Nanobody design against a DUF3006 domain-containing protein

The target is a DUF3006 domain-containing protein from Bacillota, and the sequence used here may be just one domain of it. The site combines a short helical stretch near the N terminus with several strands and their neighbouring loops.

Target sequence: MNNYWQTETPVVATSAKNVLRWFPKAGRLQVSLPDWTGGNGKTNPGKTVTLNVEALRESEDVEAARRIFREILESLE

Starting nanobody (VHH) sequence: EVQLVESGGGVVQPGRSLRLSCAASGFPLKVYYMHWVRQAPGKGLEWIGWILSPELINYNPSLKSLVTISRDDSTNTLYLQMNSLRAEDTAIYYCARRVFSDGGSYIDYWGKGTLVTVSS

Predicted starting complex, target first:
Amino acid sequence: MNNYWQTETPVVATSAKNVLRWFPKAGRLQVSLPDWTGGNGKTNPGKTVTLNVEALRESEDVEAARRIFREILESLE
Amino acid sequence: EVQLVESGGGVVQPGRSLRLSCAASGFPLKVYYMHWVRQAPGKGLEWIGWILSPELINYNPSLKSLVTISRDDSTNTLYLQMNSLRAEDTAIYYCARRVFSDGGSYIDYWGKGTLVTVSS
């Protein structure tokens, strides 16, 4: 079948430095650099890293992860 | 079901302008990088540009002065405006959706294309 990024519509937030794509059903947060244009004029895709939220939830280190996201949320207020 | 349907192609005279449409269904255009790509007879694919938002649009530098990409979120329709058309702009024009996997991106859906013939 198709992968989650093909079937689920993400919630998207964009900025000058990052694009966030949250897939709540899949429990995935993609963090990308925006596409960029090189010296040859070609557009190149920005790198993407995917956070697996389920793996963090099941981690022995989940309280550190919760603190990280709580502090990030407070910084966005 | 994801579908992309291009329209607006046809025979036009050199120097004229033409606007192509890409009607999308099964997903909202506004959350994806949407691309225009063309293929001239006997040639490979040539990337025209992409749009993610009205403020995030990028073009092939060799075509930048001749084309404008826009979209209408209320009708879920992508547009390609082409000006000062030349014979070398004769091609099949495709719209395409880019998605992001865990480590990269790729086009997962293409439209069937619309033919533009620039002929005197």
């Amino acid at each position: 079948m198709n992968n989650y990024w093909q079937t689920e519509t993400p919630v998207v937030a964009t900025s000058a430095k990052n694009v966030l794509r949250w897939f709540p059903k899949a429990g995935r947060l993609q963090v990308s650099l925006p596409d960029w244009t090189g010296g040859n004029g070609k557009t190149n895709p920005g790198k993407t890293v995917t956070l697996n939220v389920e793996a963090l939830r099941e981690s022995e280190d989940v309280e550190a992860a919760r603190r990280i996201f709580r502090e990030i949320l407070e910084s966005l207020e | 079901e994801v579908q992309l349907v291009e329209s607006g192609g046809g025979v036009v005279q050199p120097g004229r302008s033409l606007r192509l449409s890409c009607a999308a269904s099964g997903f909202p255009l506004k959350v994806y990088y949407m691309h225009w790509v063309r293929q001239a007879p006997g040639k490979g694919l040539e990337w025209i540009g992409w749009i993610l938002s009205p403020e995030l649009i990028n073009y092939n530098p060799s075509l930048k002065s001749l084309v404008t990409i826009s979209r209408d979120d209320s009708t879920n329709t992508l547009y390609l405006q082409m000006n000062s058309l030349r014979a070398e702009d004769t091609a099949i024009y495709y719209c395409a959706r880019r998605v992001f996997s865990d480590g990269g991106s790729y086009i997962d859906y293409w439209g069937k294309g619309t033919l533009v013939t620039v002929s005197s």

Every structure and every effect on binding described here is computed, not measured. Residues are numbered sequentially along each chain, without an antibody numbering scheme. Each round makes one or more changes to the running best, initially the starting nanobody, and is judged against it.

Round 1 is Y33V+Y106R. The binder's Tyr33, in CDR1, grazes target Val19, Arg21, Pro34 and Asp35, while its Tyr106, in CDR3, rests against target Trp5 and hydrogen-bonds to it. The pair is expected to hurt. No reliable pose emerges, so although the loss of an aromatic ring is a plausible cause, neither change can be singled out.

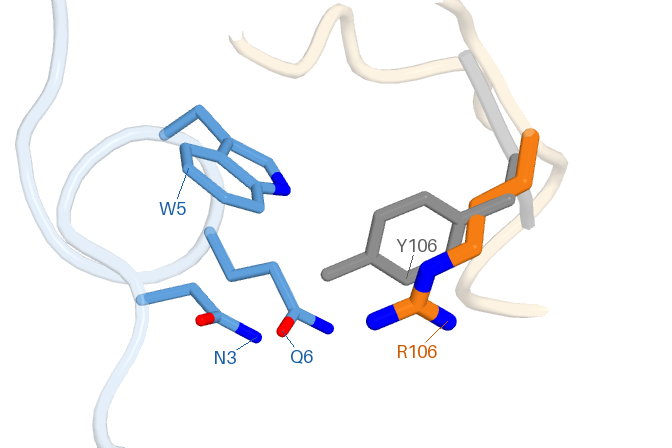
Y106R beside target Asn3, Trp5 and Gln6, with the old side chain in gray, the new one in orange and target residues in blue. In every panel, a dashed line is a polar contact in that particular model; some don't hold up in repeat predictions, and the text doesn't count them.

Round 2 makes two CDR3 changes, R97H+F100L. The binder's Arg97 hydrogen-bonds to the backbone of target Gln6. Its Phe100 lies against target Arg21 and bonds through its own backbone to target Gln30. Together the changes are expected to hurt badly, and the nanobody cannot be placed with confidence. Histidine may fall short of the backbone that arginine reaches, and leucine offers less flat surface than a ring.

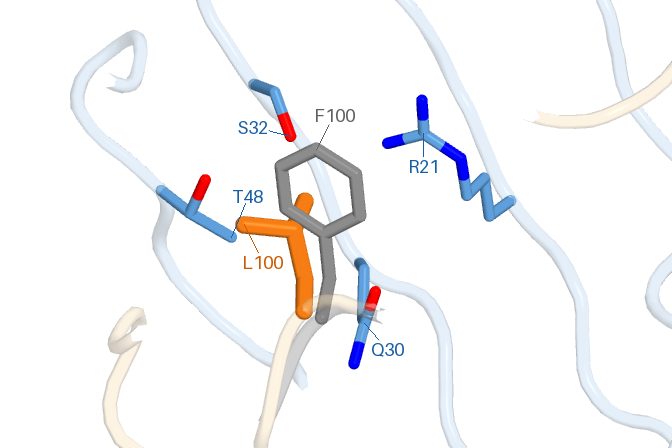
F100L with target Arg21, Gln30, Ser32 and Thr48.

Round 3, P28H+R97F+F100Y, revisits those two positions and adds CDR1 Pro28, which sits against target Thr9. This too is expected to hurt a great deal, and it leaves no trustworthy pose. A phenylalanine side chain cannot supply the hydrogen bond made by Arg97, but with three changes at once, that is only one candidate explanation.

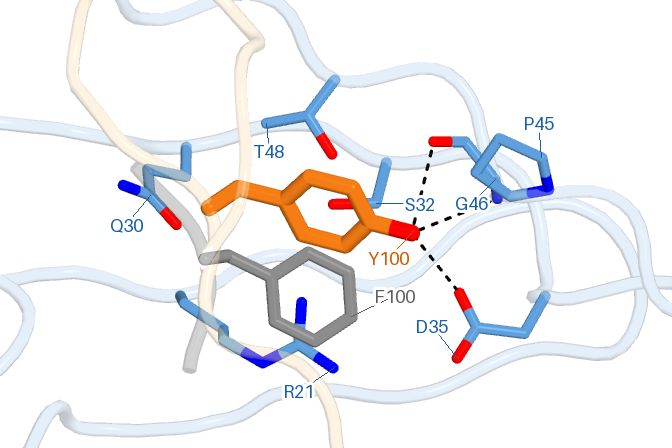
F100Y among target Arg21, Gln30, Asp35, Pro45 and Thr48.

Round 4 is R97Q alone, replacing the arginine that bonds to the backbone of target Gln6. It is expected to hurt severely, again with the pose uncertain. Glutamine can donate hydrogen bonds, so polarity alone seems insufficient. Arginine's reach or charge probably matters, either at the target or in shaping CDR3, and its loss could also account for the previous two rounds.

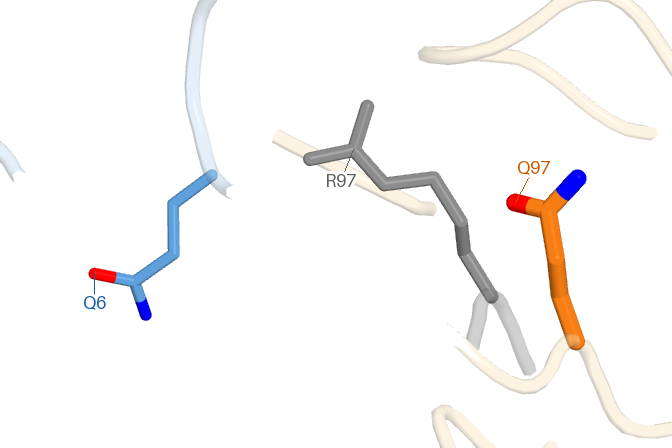
R97Q next to target Gln6.

Round 5 combines N58D+R98Q+F100Y. CDR2 Asn58 only brushes target Thr37 and Thr43, CDR3 Arg98 forms a salt bridge with target Asp35, and the binder's Phe100 meets target Arg21 and Gln30. The combination is expected to help, and it becomes the running best.

The new Asp58 hydrogen-bonds to target Thr37, and Gln98 holds target Asp35 by a hydrogen bond in place of the salt bridge. Tyr100 keeps the old contacts, adds packing against target Pro45 and Thr48, and hydrogen-bonds to target Asp35 and the Gly46 backbone. Elsewhere in the binder, Tyr33 gains a bond to the backbone of target Asp35, Trp50 loses its bond to that residue, and framework Trp47 settles against target Thr37 and Gly41. The added tyrosine hydroxyl is an attractive explanation, though this round cannot divide the credit.

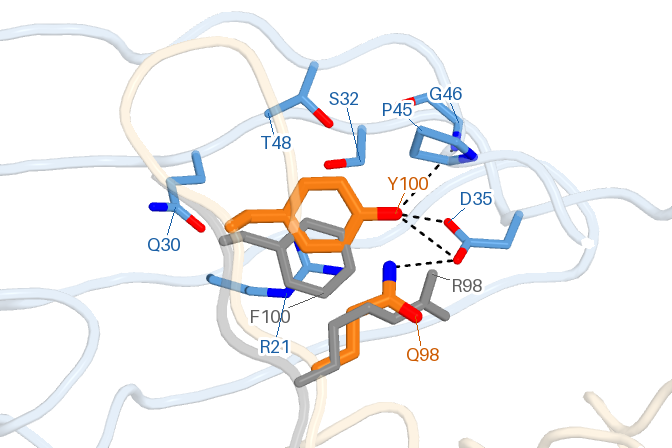
F100Y+R98Q with target Arg21, Gln30, Asp35, Pro45, Gly46 and Thr48.

Round 6 is Y33E+S101G. The binder's Tyr33 now packs against target Asp35 as well as bonding to its backbone, and CDR3 Ser101 touches target Trp5. These changes are expected to hurt. Glu33 forms a salt bridge with target Arg21, Gly101 makes only glancing contact, and some new contacts appear nearby. However, binder Tyr100 loses its bond to target Asp35, Trp50 its bond to target Thr43, and Trp47 its packing against target Lys42. The new charge pair apparently does not repay that rearrangement.

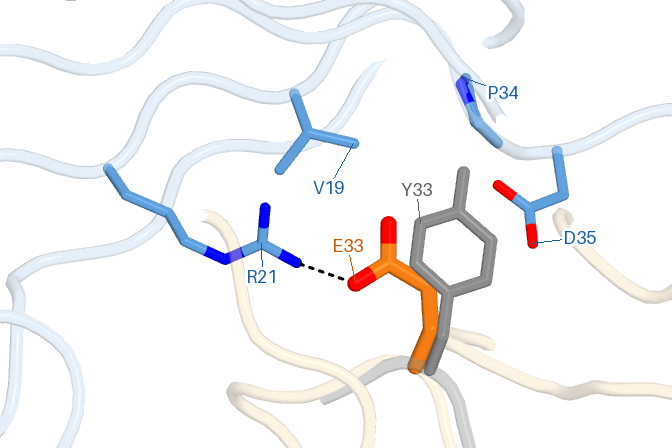
Y33E facing target Val19, Arg21, Pro34 and Asp35.

Round 7, K30S+S101G, pairs the same change beside target Trp5 with one at CDR1 Lys30, which has no lasting contact with the target. This pair is expected to help, and both changes are carried forward. Ser30 also stays clear of the target. Gly101 only skims target Trp5, while binder Asp102 comes to rest against that ring and gives up its hydrogen bond to target Tyr4. Glycine may let the loop settle differently, although K30S could be responsible instead. The result makes Y33E the likelier problem in round 6.

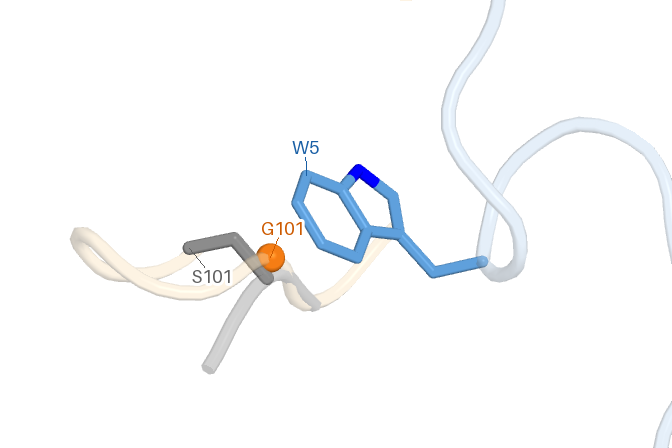
S101G beside target Trp5.

Round 8 is the reversal Y100F. The binder's tyrosine lies against target Arg21, Pro45 and Thr48 and bonds to target Gln30 and Asp35. Removing just its hydroxyl is expected to hurt greatly, and no convincing pose remains. This suggests that the hydroxyl anchors the ring, probably through target Asp35. The starting design did adopt a pose with phenylalanine here, so the dependence may reflect other changes, such as the loss of the Arg98 salt bridge.

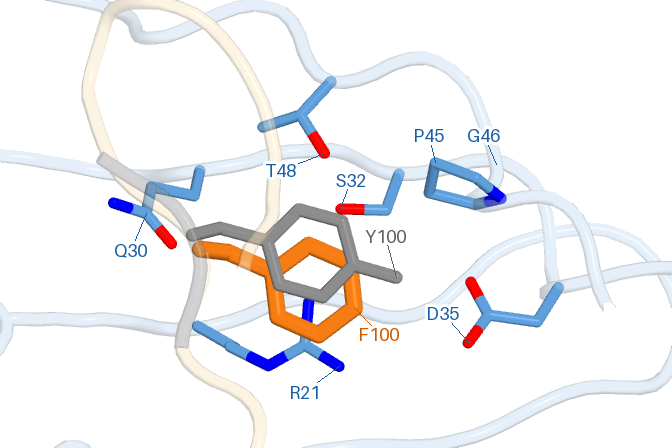
Y100F with target Arg21, Gln30, Asp35, Pro45 and Thr48.

In round 9, Y33H replaces the CDR1 tyrosine that leans on target Asp35 and bonds to its backbone. The change is expected to hurt considerably. His33 keeps the packing but not the hydrogen bond, and binder Tyr100 loses contact with target Pro45. The shorter side chain probably cannot put a donor where the tyrosine hydroxyl sits.

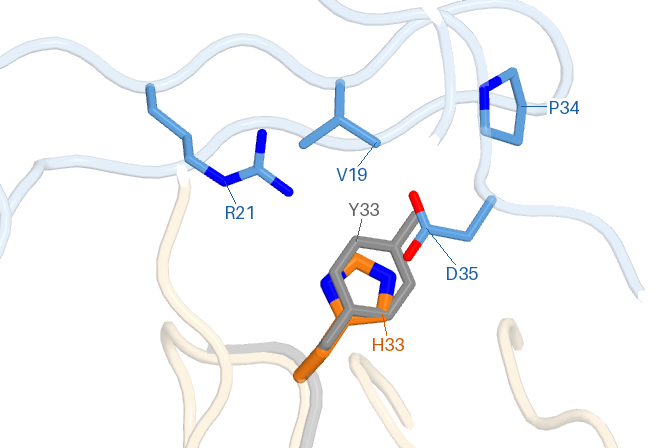
Y33H near target Val19, Arg21, Pro34 and Asp35.

Round 10 turns to CDR2 with L56S, at a leucine that packs against target Thr14. It is expected to hurt substantially. Ser56 makes no persistent contact, and farther away binder Pro61 and Tyr100 lose their packing against target Gly41 and Pro45, respectively. The leucine's nonpolar bulk may help seat the whole nanobody.

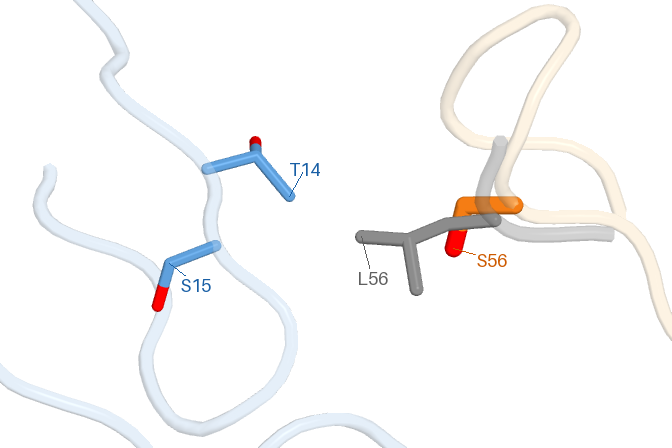
L56S beside target Thr14 and Ser15.

Round 11, Y100L, puts a branched aliphatic side chain in place of the ring that lies against target Arg21, Pro45 and Thr48 and bonds to Asp35. This is expected to hurt badly, and it yields no dependable pose. Leucine has neither the flat face nor the hydroxyl, so hydrophobicity alone appears inadequate here.

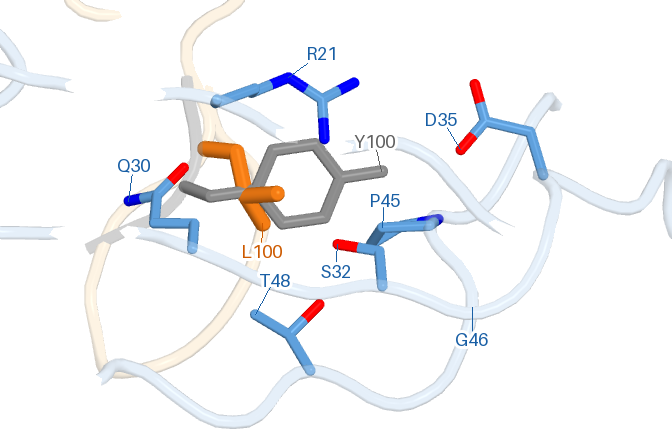
Y100L among target Arg21, Gln30, Asp35, Pro45 and Thr48.

Round 12 is P54A+E55S, at two CDR2 residues with no regular contact with the target. The pair is expected to hurt. Neither replacement engages the target, so the contacts do not explain the result. One possibility is that removing proline loosens the loop.

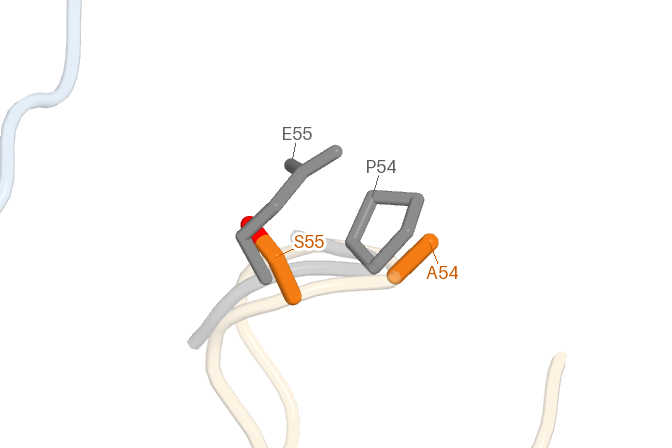
P54A+E55S, with no target residue near enough to show.

Round 13 makes the CDR1 change L29I, at another residue without a stable target contact. It is expected to help and joins the running best. Ile29 stays off the target too, leaving no direct explanation. Its branching closer to the backbone might adjust how CDR1 sits on the nanobody's core.

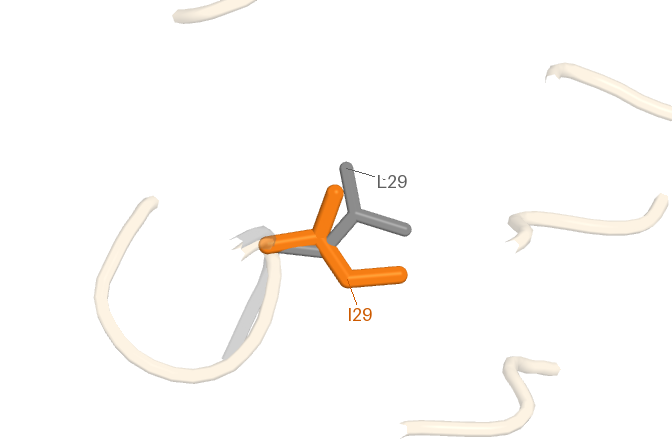
L29I, with no target residue within drawing range.

Round 14 is D58N+V99A+Y100F. The binder's Asp58 bonds to target Thr37, its CDR3 Val99 presses on target Trp5, and its Tyr100 bonds to the target's Gly46 backbone as well as to Asp35 and Gln30. The set is expected to hurt severely, and the complex cannot be modelled with confidence. Y100F did as much alone, so little can be concluded about the other two changes.

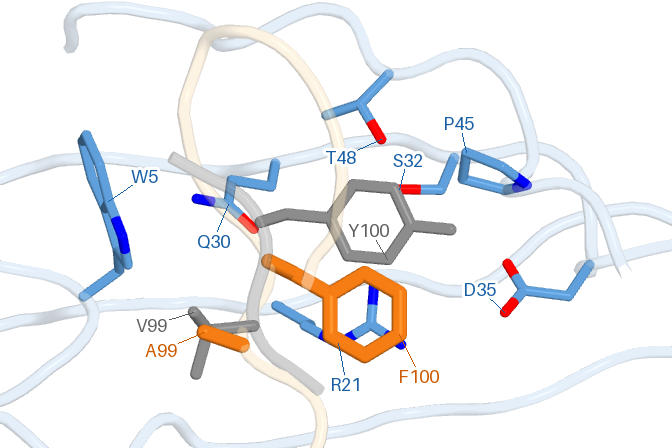
Y100F+V99A with target Trp5, Arg21, Gln30, Asp35 and Pro45.

Round 15, Y33F+L56P, alters the binder's tyrosine at target Asp35 and its leucine at target Thr14. The two changes are expected to hurt a great deal, with no reliable pose to inspect. Phenylalanine lacks the hydrogen-bonding hydroxyl, and proline reduces the packing surface while constraining the CDR2 backbone. Either might be enough.

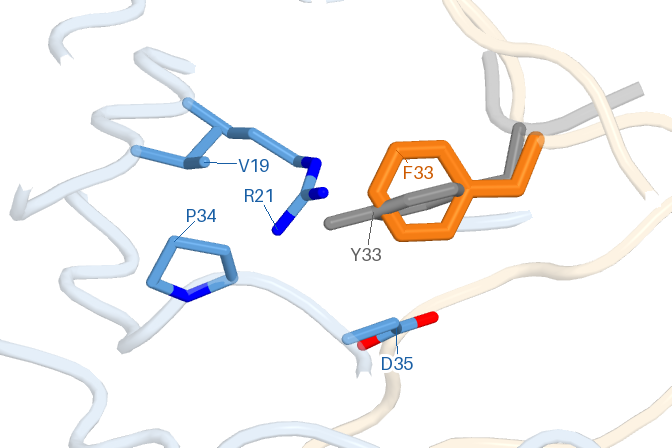
Y33F beside target Val19, Arg21, Pro34 and Asp35.

Round 16 reworks CDR3 with Y100H+D102K+D108S. Besides the tyrosine that bonds to target Asp35 and Gly46, it replaces Asp102, which rests on target Trp5, and Asp108, which packs against and hydrogen-bonds to target Gln6. The combination is expected to hurt greatly, and the binding geometry is left unresolved. It may disturb contacts on both the helix and the loops, and it makes CDR3 more positive, but these effects cannot be separated.

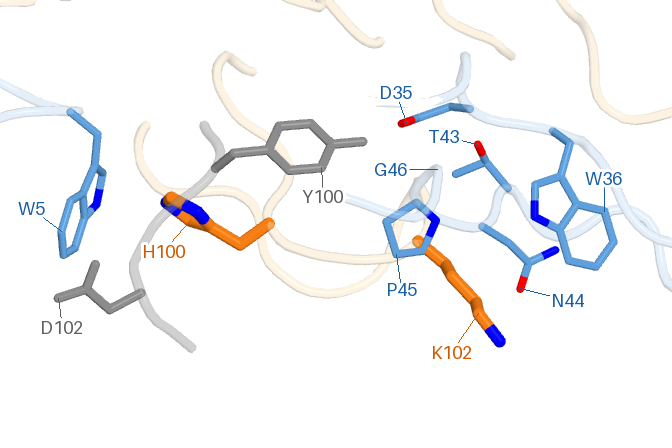
Y100H+D102K laid onto the earlier design's pose, near target Trp5, Asp35, Pro45 and Gly46.

Round 17 is Y100F+G101L+S105E, all in CDR3. Tyr100 has the contacts just described, Gly101 skims target Trp5, and Ser105 just reaches target Pro45. These changes are expected to hurt badly, and no credible pose is found. The missing hydroxyl is again a sufficient suspect, which obscures any effect of the added bulk or charge.

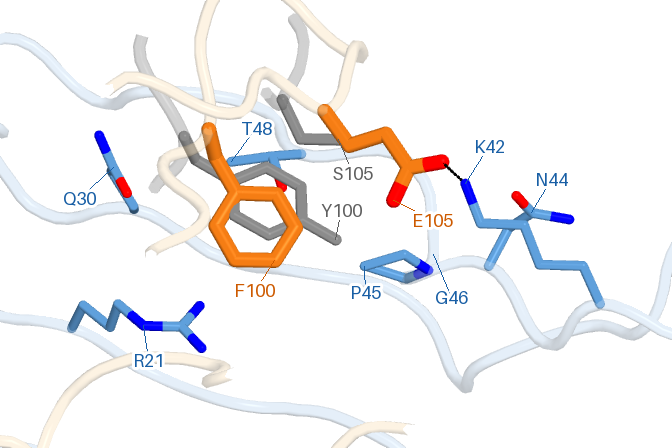
Y100F+S105E with target Arg21, Gln30, Lys42, Asn44 and Pro45.

In round 18, Y59H replaces a CDR2 tyrosine that lightly touches target Thr37. It is expected to make little difference, and the running best keeps its tyrosine. His59 makes the same faint contact, suggesting that this ring contributes little to the interface.

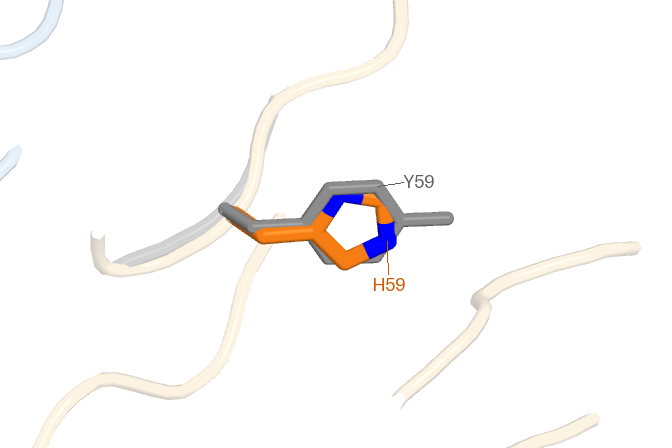
Y59H, with no target residue close enough to include.

Round 19 is Y33F+G101F, changing the binder's tyrosine that bonds to the backbone of target Asp35 and its glycine beside target Trp5. The pair is expected to hurt substantially. Phe33 packs against target Val19 and Asp35 without the hydrogen bond, Phe101 lies on target Trp5, and binder Tyr106 gains a bond to target Gln6. Meanwhile binder Val31, Trp50 and Tyr100 lose packing against target Pro10, Thr43 and Pro45, respectively. The resemblance to Y33H points to the lost backbone bond, though bulk at position 101 may also displace CDR3.

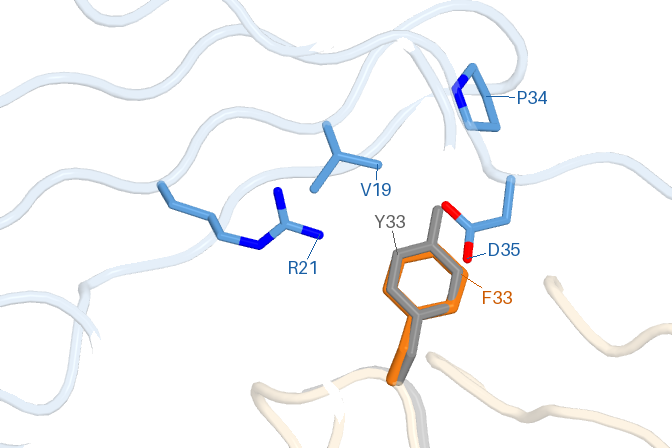
Y33F with target Val19, Arg21, Pro34 and Asp35.

The best design overall is the one from round 13, carrying L29I+K30S+N58D+R98Q+F100Y+S101G. Together these changes are expected to help greatly relative to the start, although the predicted interface is only moderately confident.

Final nanobody sequence: EVQLVESGGGVVQPGRSLRLSCAASGFPISVYYMHWVRQAPGKGLEWIGWILSPELIDYNPSLKSLVTISRDDSTNTLYLQMNSLRAEDTAIYYCARQVYGDGGSYIDYWGKGTLVTVSS

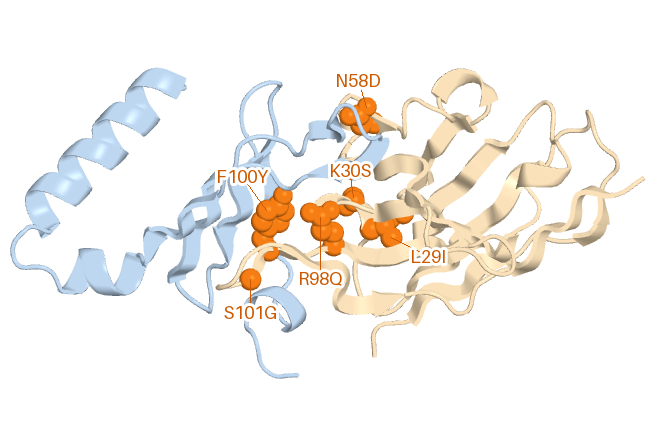
The whole final complex, with the target in pale blue, the binder in pale orange and the side chains that differ from the start as orange spheres.

The predictions favor a binder that surrounds target Asp35 with well-placed hydrogen-bonding groups. The clearest preference is for tyrosine at binder position 100, with its ring against target Arg21, Pro45 and Thr48 and its hydroxyl within reach of Asp35 and the Gly46 backbone. Tyrosine is also favored at position 33, where it reaches the backbone of target Asp35. The binder's Gln98 and Asp58 extend this polar network, though neither has been shown to help alone.

At the target's helix, the predictions favor arginine at binder position 97 for the Gln6 backbone, with binder Val99, Asp102, Tyr106 and Asp108 gathered around target Trp5 and Gln6. Against target Thr14, they favor a nonpolar side chain such as leucine at binder position 56. Away from the interface, isoleucine is preferred at 29, and the binder's Ser30 and Gly101 are favored as a pair. The changes to avoid, on these predictions, are replacing either key tyrosine even with a close relative, substituting Arg97, shrinking Leu56, and exchanging Pro54 and Glu55 together. A new salt bridge or extra aromatic packing is not expected to help where it comes at the cost of the hydrogen bonds to target Asp35.